# Nanobody substitutions at an acylphosphatase interface

The target was an acylphosphatase from Endopterygota.

Target sequence: MGTEDPNTLSSVEFEVYGQVQGCYFTKYCKELAEQLNIGGWVKNTKKGTIVGKIQGTKVSMDHMVDWLSTTGSPGCKIEKCDLTNWEYLVRPDYRDFSIRF

Starting nanobody, numbered sequentially rather than by an antibody scheme: QVQLVETGGGLVQPGGSLRLSCTASGFTFSFANMNWVRQAPGKGLEWLSGIQYLLGWEYYADSVKGRFTISRDNAKNTLYLQMNSLQPDDTAVYFCARSRGFSMRTAYEYWGQGTQVTVSS

Predicted starting complex, target first:
Amino acid sequence: MGTEDPNTLSSVEFEVYGQVQGCYFTKYCKELAEQLNIGGWVKNTKKGTIVGKIQGTKVSMDHMVDWLSTTGSPGCKIEKCDLTNWEYLVRPDYRDFSIRF
Amino acid sequence: QVQLVETGGGLVQPGGSLRLSCTASGFTFSFANMNWVRQAPGKGLEWLSGIQYLLGWEYYADSVKGRFTISRDNAKNTLYLQMNSLQPDDTAVYFCARSRGFSMRTAYEYWGQGTQVTVSS
């Protein structure tokens, strides 16, 4: 795999902090992920954050990470987004993107 | 060459409405996140609204939410701002702006020349 290969698959886990619950964040997250062909999952936590896992190609992941980190759903206010457990994949682990409860 | 041209400004009474247009050329408009920003006399830039290229999600600053509506027509390479319930402190030069990459509300690469909106009785 080459550096900056646009077809390289990667995976990351995220946690978004801020005023991010009560603004349909998980619904918007799912809609964007589906449009970008990103697999994984997202959920609200009891401590008021949004957590999940995303997997996709470089351009899609760059877009999704930018959205999770800077923009979020209309009406939310993001304070920070932690990204952990970056890895490259040979094949995706998920067929779709789901909201967990 | 990227060009953004704003039109539709003018003088309006408090409570009035205006519709701004921004015609774009020199780039693929349908792949750009687009914004409206304004600059009141002697003030810095204020972001007002943005529209996401991929899913068309609309974002608004608290100061204009409920009064302003952003929209786009990709077939005409045109961005719009419908402004209702205008007040004197909405007086400003209004610019449309293209954000870099996937960013929105920040990182503006290109601007129009602006169109003056004056709200006065």

Every structure and outcome described here was computed, and none was measured in an experiment.

## CDR1 and the edge of CDR3

Trial 1 substituted F29->I in the binder's CDR1. The bottom line was improved predicted binding. Neither side chain held a steady contact with the target, so the interface did not explain the gain. I29 was carried forward in the current lead.

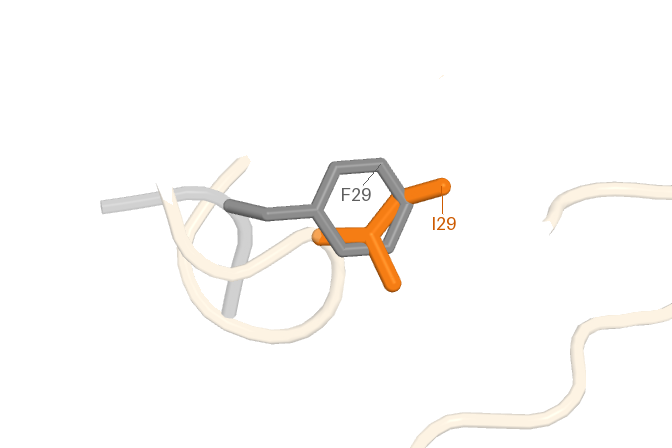
F29->I, with the old side chain gray and the new one orange; target residues, blue in other close-ups, were too distant to draw. The close-ups each come from a single predicted structure, whose polar contacts are dashed; a bond that most other predictions lack is treated as absent in the text.

Once M104->L was introduced into CDR3 in trial 2, the nanobody was predicted to bind more tightly. Methionine had only grazed target T71, and leucine made no lasting contact, leaving the cause unclear. L104 joined the current lead.

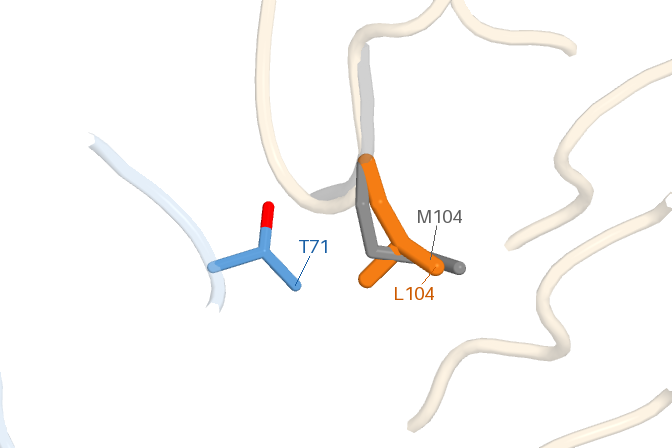
M104->L beside target T71.

## CDR2 at the helices, and the CDR3 flank

Trial 3, L54->S in CDR2, was annotated as strongly affinity-reducing in the prediction. Leucine had rested against Q35 and L36 on a target helix, whereas the serine variant could not be placed reliably. A small polar side chain probably could not replace that hydrophobic packing. L54 stayed.

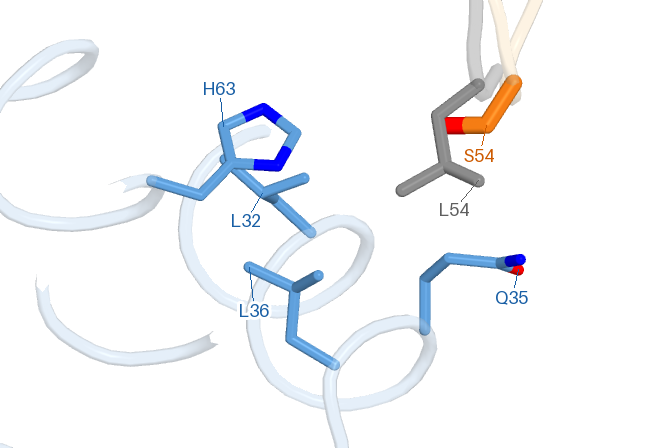
L54->S with target L32, Q35, L36 and H63.

For trial 4, A107->N in CDR3, the bottom line was essentially unchanged predicted binding. Neither residue engaged the target steadily, consistent with a position outside the interface. The substitution was not kept.

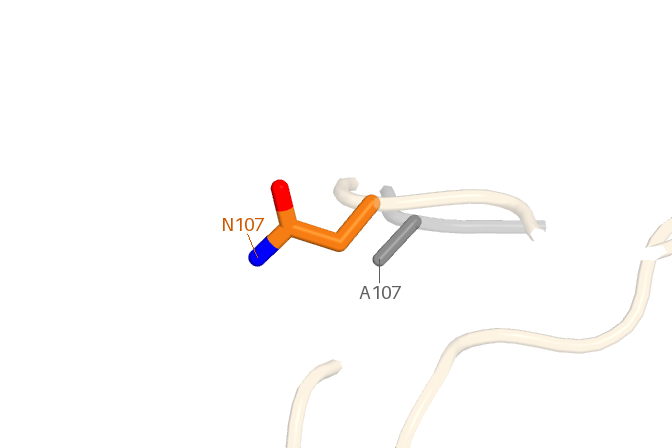
A107->N, with no target residue near enough to draw.

With Y53->N in CDR2, trial 5 gave a far weaker binder in the model. The tyrosine ring had lain against target H63, and no dependable binding arrangement emerged with asparagine. The short amide likely offered too little surface to the histidine ring. Y53 stayed.

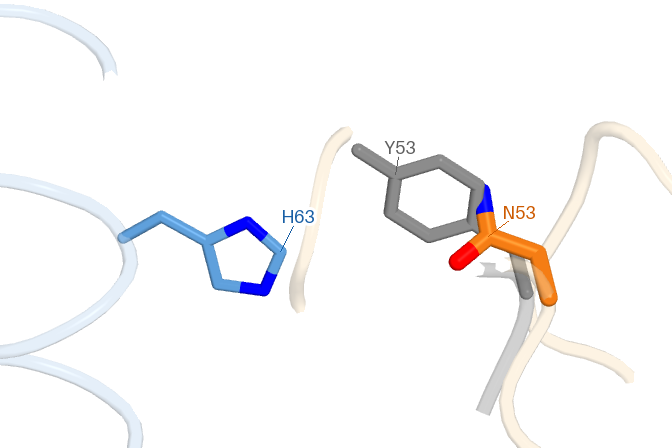
Y53->N beside target H63.

## CDR1 and CDR3

Trial 6 combined F31->D in CDR1 with F102->G and A107->N in CDR3. The computed annotation was affinity-enhancing. Binder position 31 had no steady contact before or after. F102 had packed against target D62, H63 and D66, whereas G102 hydrogen-bonded to D66 through its backbone, and N107 now brushed target T70.

Elsewhere, binder Y53 gained a hydrogen bond to target H63, the L104 backbone bonded to target T71, and T106 settled against target T70, although L54 lost its packing on target Q35. Removing the phenyl ring may have let CDR3 lie closer along the helix, but the trial did not isolate any substitution. All three entered the current lead.

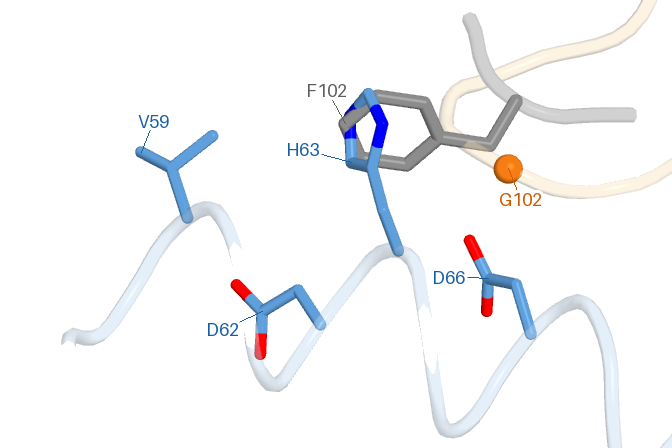
F102->G with target V59, D62, H63 and D66.

## Along the target's H63 helix and the following loop

Trial 7 made Y59->F in CDR2, and the bottom line was much poorer predicted binding. Tyrosine had hydrogen-bonded to target W67 and the backbone of G72 while packing against T71, S73 and P74. Phenylalanine preserved the ring, yet the variant had no trustworthy placement, pointing to the missing hydroxyl and its bonds. Y59 stayed.

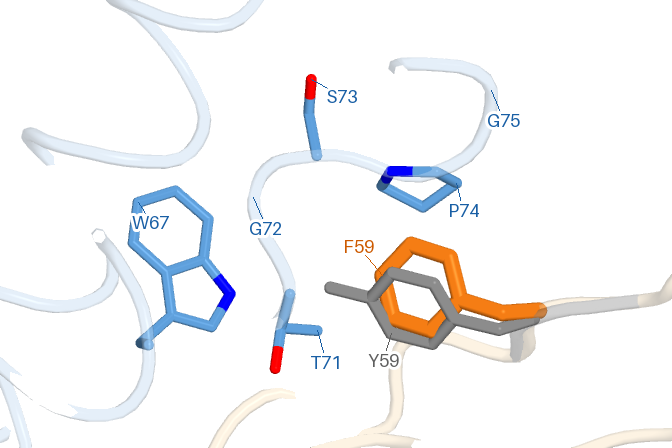
Y59->F overlaid on the earlier design's pose, with target W67 and T71 through G75.

Once G102->L was introduced in trial 8, the nanobody became a far weaker binder by prediction. Leucine packed against target H63 in place of glycine's backbone bond to D66, and the binder shifted. Its Y53 and L104 lost their hydrogen bonds, and T106 left target T70. These contacts had also been absent with F102, suggesting that bulk here obstructed a close fit. G102 stayed.

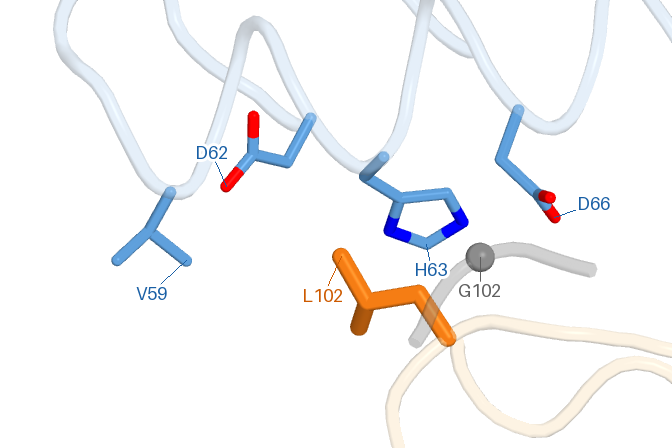
G102->L with target V59, D62, H63 and D66.

The predicted annotation for trial 9, N107->H, was affinity-neutral. Histidine skimmed target T70 just as asparagine had. Binder T106 lost its packing on that threonine at little apparent cost, so this edge seemed to contribute little. The current lead kept N107.

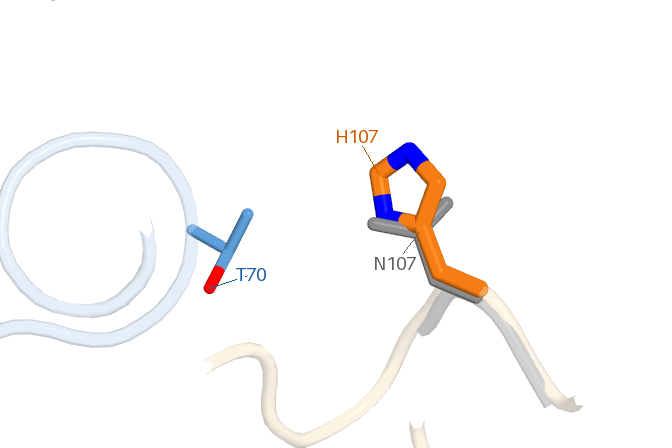
N107->H beside target T70.

## The CDR2 face and neighboring CDR3 positions

Trial 10 combined L55->F, W57->V and Y59->D in CDR2. The bottom line was a large loss of predicted binding. L55 had lain against target E31, L32 and Q35, and W57 against target Y28, E31, L32 and W67. The variant found no convincing orientation. Valine probably covered much less of this surface, and aspartate lacked tyrosine's ring and reach, but the effects could not be separated. None was kept.

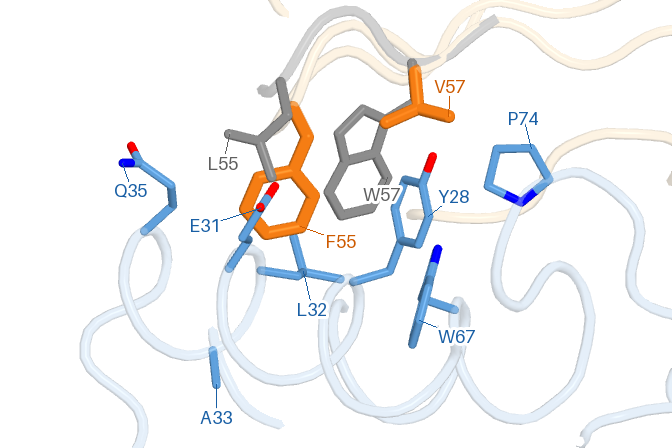
L55->F and W57->V overlaid on the earlier design's pose, with target residues including Y28, E31, L32, Q35 and W67.

With L55->F, Y59->N and the CDR3 substitution R100->W, trial 11 produced a much weaker binder in the model. R100 had only grazed target D66, while L55 and Y59 had been closely engaged. Even with W57 intact, the binding geometry was uncertain. Loss of the tyrosine's bonds was one plausible cause, and the current lead stood.

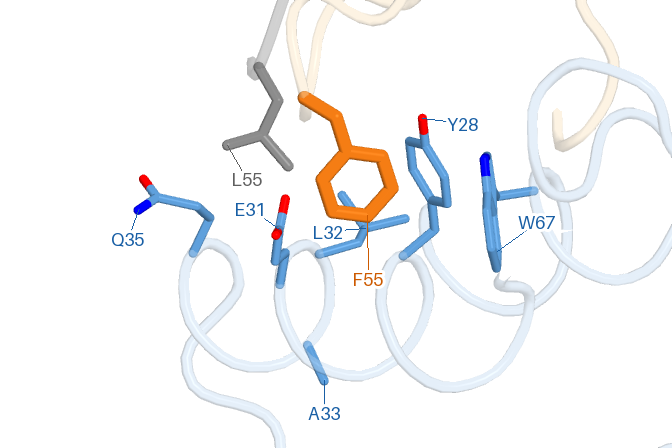
L55->F overlaid on the earlier design's pose, near target residues including E31, L32 and Q35.

Trial 12 joined Q52->Y in CDR2 to R100->V and G101->H in CDR3, and its computed annotation was affinity-reducing. Where glutamine had just reached target L32, tyrosine packed against L32, W67 and T71 and hydrogen-bonded to H63. V100 lost arginine's faint contact with target D66, while H101, like glycine, lightly touched target H63 and D66.

Binder L54 gained packing on target Q35 and H63, but Y53 lost its bond to H63 and L55 its packing on Q35. The added contacts may have displaced better ones, though no single substitution could be blamed. The set was dropped.

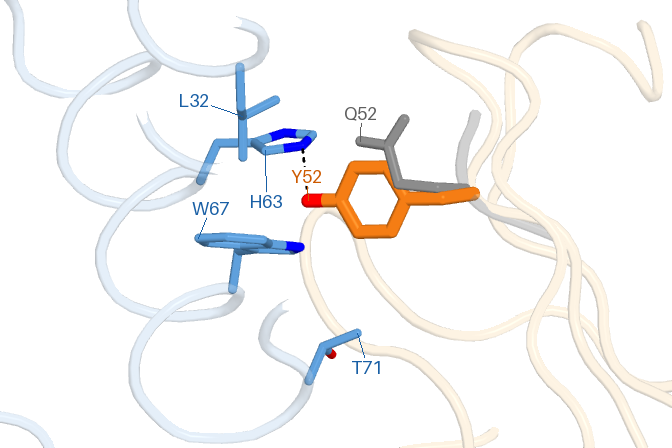
Q52->Y with target L32, H63, W67 and T71.

The bottom line on trial 13, L55->Y alone, was far poorer predicted binding. Leucine had fitted against target E31, L32 and Q35, but the tyrosine variant lacked a well-defined position. That patch of helix probably suited a compact aliphatic group better than a ring, which was also consistent with the F55 variants. L55 stayed.

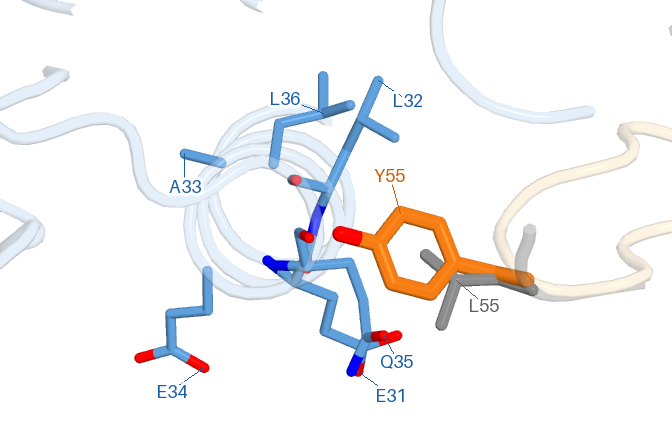
L55->Y overlaid on the earlier design's pose, with target E31 through L36.

## Across CDR2 and CDR3

Once Y59->N, S103->Y and T106->I were introduced in trial 14, the nanobody was expected to bind far more weakly. In CDR3, S103 had lightly touched target D66, T70 and T71, and T106 had rested on T70. No reliable complex emerged. Removing Y59 again offered a likely explanation, although the CDR3 changes could have contributed. None was carried forward.

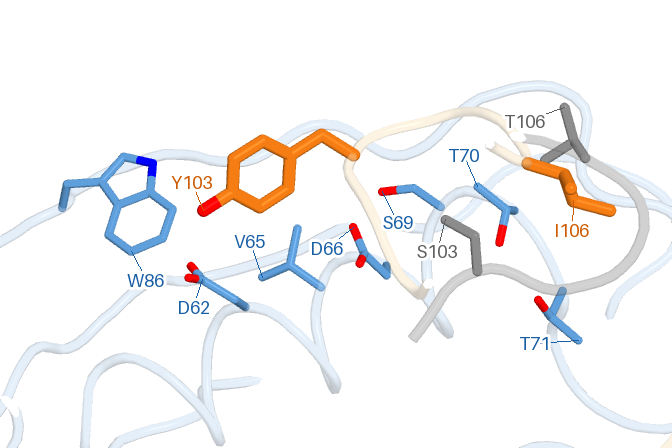
S103->Y and T106->I overlaid on the earlier design's pose, with target residues including D66, S69, T70 and T71.

Trial 15, with Y53->L, L55->W and Y59->M, was annotated as sharply affinity-reducing in the prediction. It removed the binder's tyrosine hydrogen bonds to target H63, W67 and G72 and put a large ring where leucine had met the helix. The variant could not be positioned with confidence, and any of these changes might have been responsible. The current lead was retained.

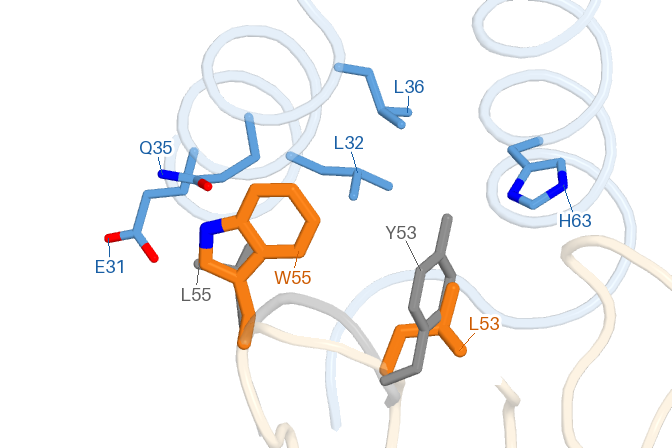
L55->W and Y53->L overlaid on the earlier design's pose, with target E31, L32, Q35, L36 and H63.

Trial 16 combined L54->Y, G102->L and L104->F. The bottom line was much poorer computed binding. L54 had packed against target L36, while the G102 and L104 backbones had bonded to target D66 and T71. The new contacts could not be assigned reliably. G102->L alone had caused a large loss, so this said little about the added rings. All were discarded.

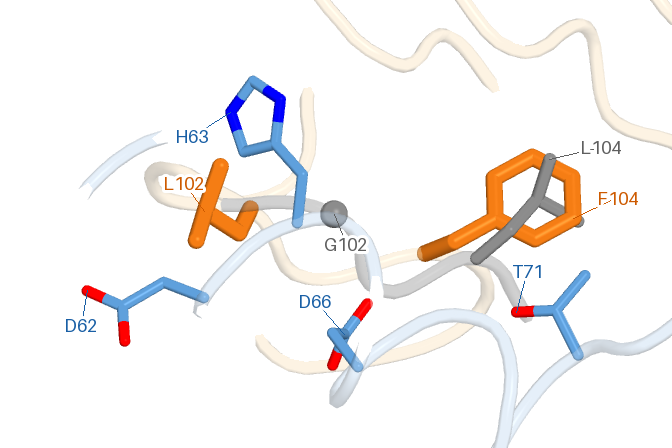
G102->L and L104->F with target D62, H63, D66 and T71.

With S103->Y alone in trial 17, the nanobody became a weaker binder in the model. Tyrosine replaced serine's glancing contacts with a hydrogen bond to target D66 and packing on D66 and T70. However, the binder's L104 backbone lost its bond to target T71, suggesting that the ring disturbed the loop's seating. S103 stayed.

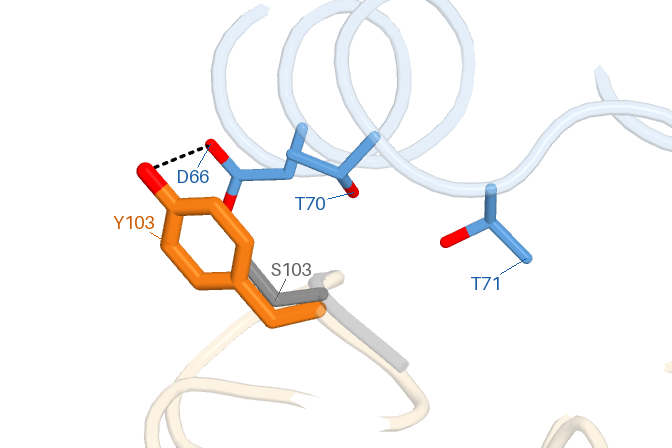
S103->Y with target D66, T70 and T71.

For trial 18, Q52->L, G101->R and S103->R, the predicted annotation was strongly affinity-reducing. The original residues had made only light contacts, Q52 with target L32 and the others along the helix bearing D66. The variant had no credible placement. Arginine might have complemented that aspartate, but long side chains may instead have crowded CDR3; the separate effects were unresolved. None was kept.

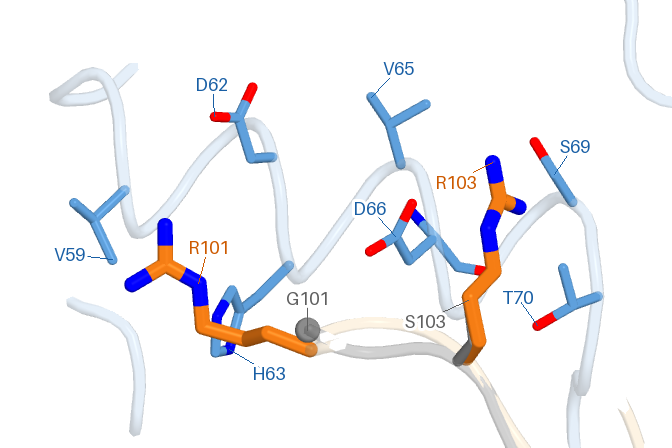
S103->R and G101->R overlaid on the earlier design's pose, with target residues including D62, H63, D66 and T70.

## The whole interface

The best design overall came from trial 6 and carried F29->I, F31->D, F102->G, M104->L and A107->N. Its predicted binding was far better than that of the starting nanobody, and its interface was modelled with confidence.

Final sequence: QVQLVETGGGLVQPGGSLRLSCTASGFTISDANMNWVRQAPGKGLEWLSGIQYLLGWEYYADSVKGRFTISRDNAKNTLYLQMNSLQPDDTAVYFCARSRGGSLRTNYEYWGQGTQVTVSS

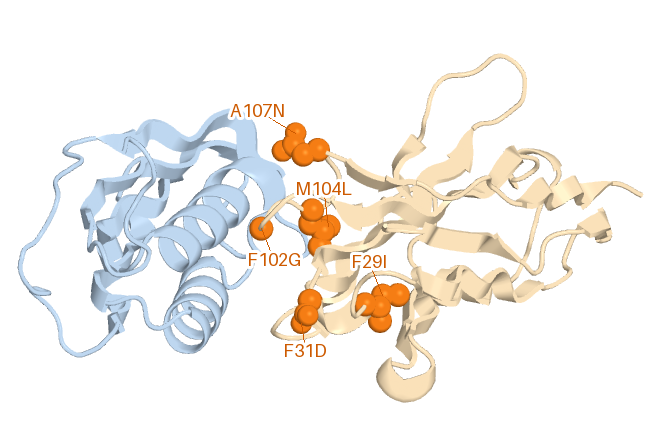
The final complex, with the target pale blue, the binder pale orange and side chains that differ from the start as orange spheres.

The predictions favored a hydrophobic and aromatic CDR2 spread across the target's helices. Leucines at binder positions 54 and 55 covered target E31, L32, Q35 and L36. W57 bridged target Y28, E31, L32 and W67, though it was never changed alone. Positions 53 and 59 favored rings that could also hydrogen-bond, with Y53 meeting target H63 and Y59 linking target W67 to the loop at G72.

In CDR3, the predictions favored glycine at 102 and a small residue at 103, which appeared to allow backbone bonds to target D66 and T71. Position 107 was tolerant, and I29 and L104 were preferred for reasons the contacts did not reveal. The changes to avoid were small polar residues at 53 or 54, an aromatic ring at 55, loss of the hydroxyl at 59, and bulk at 102 or 103 that added contacts at the expense of existing hydrogen bonds.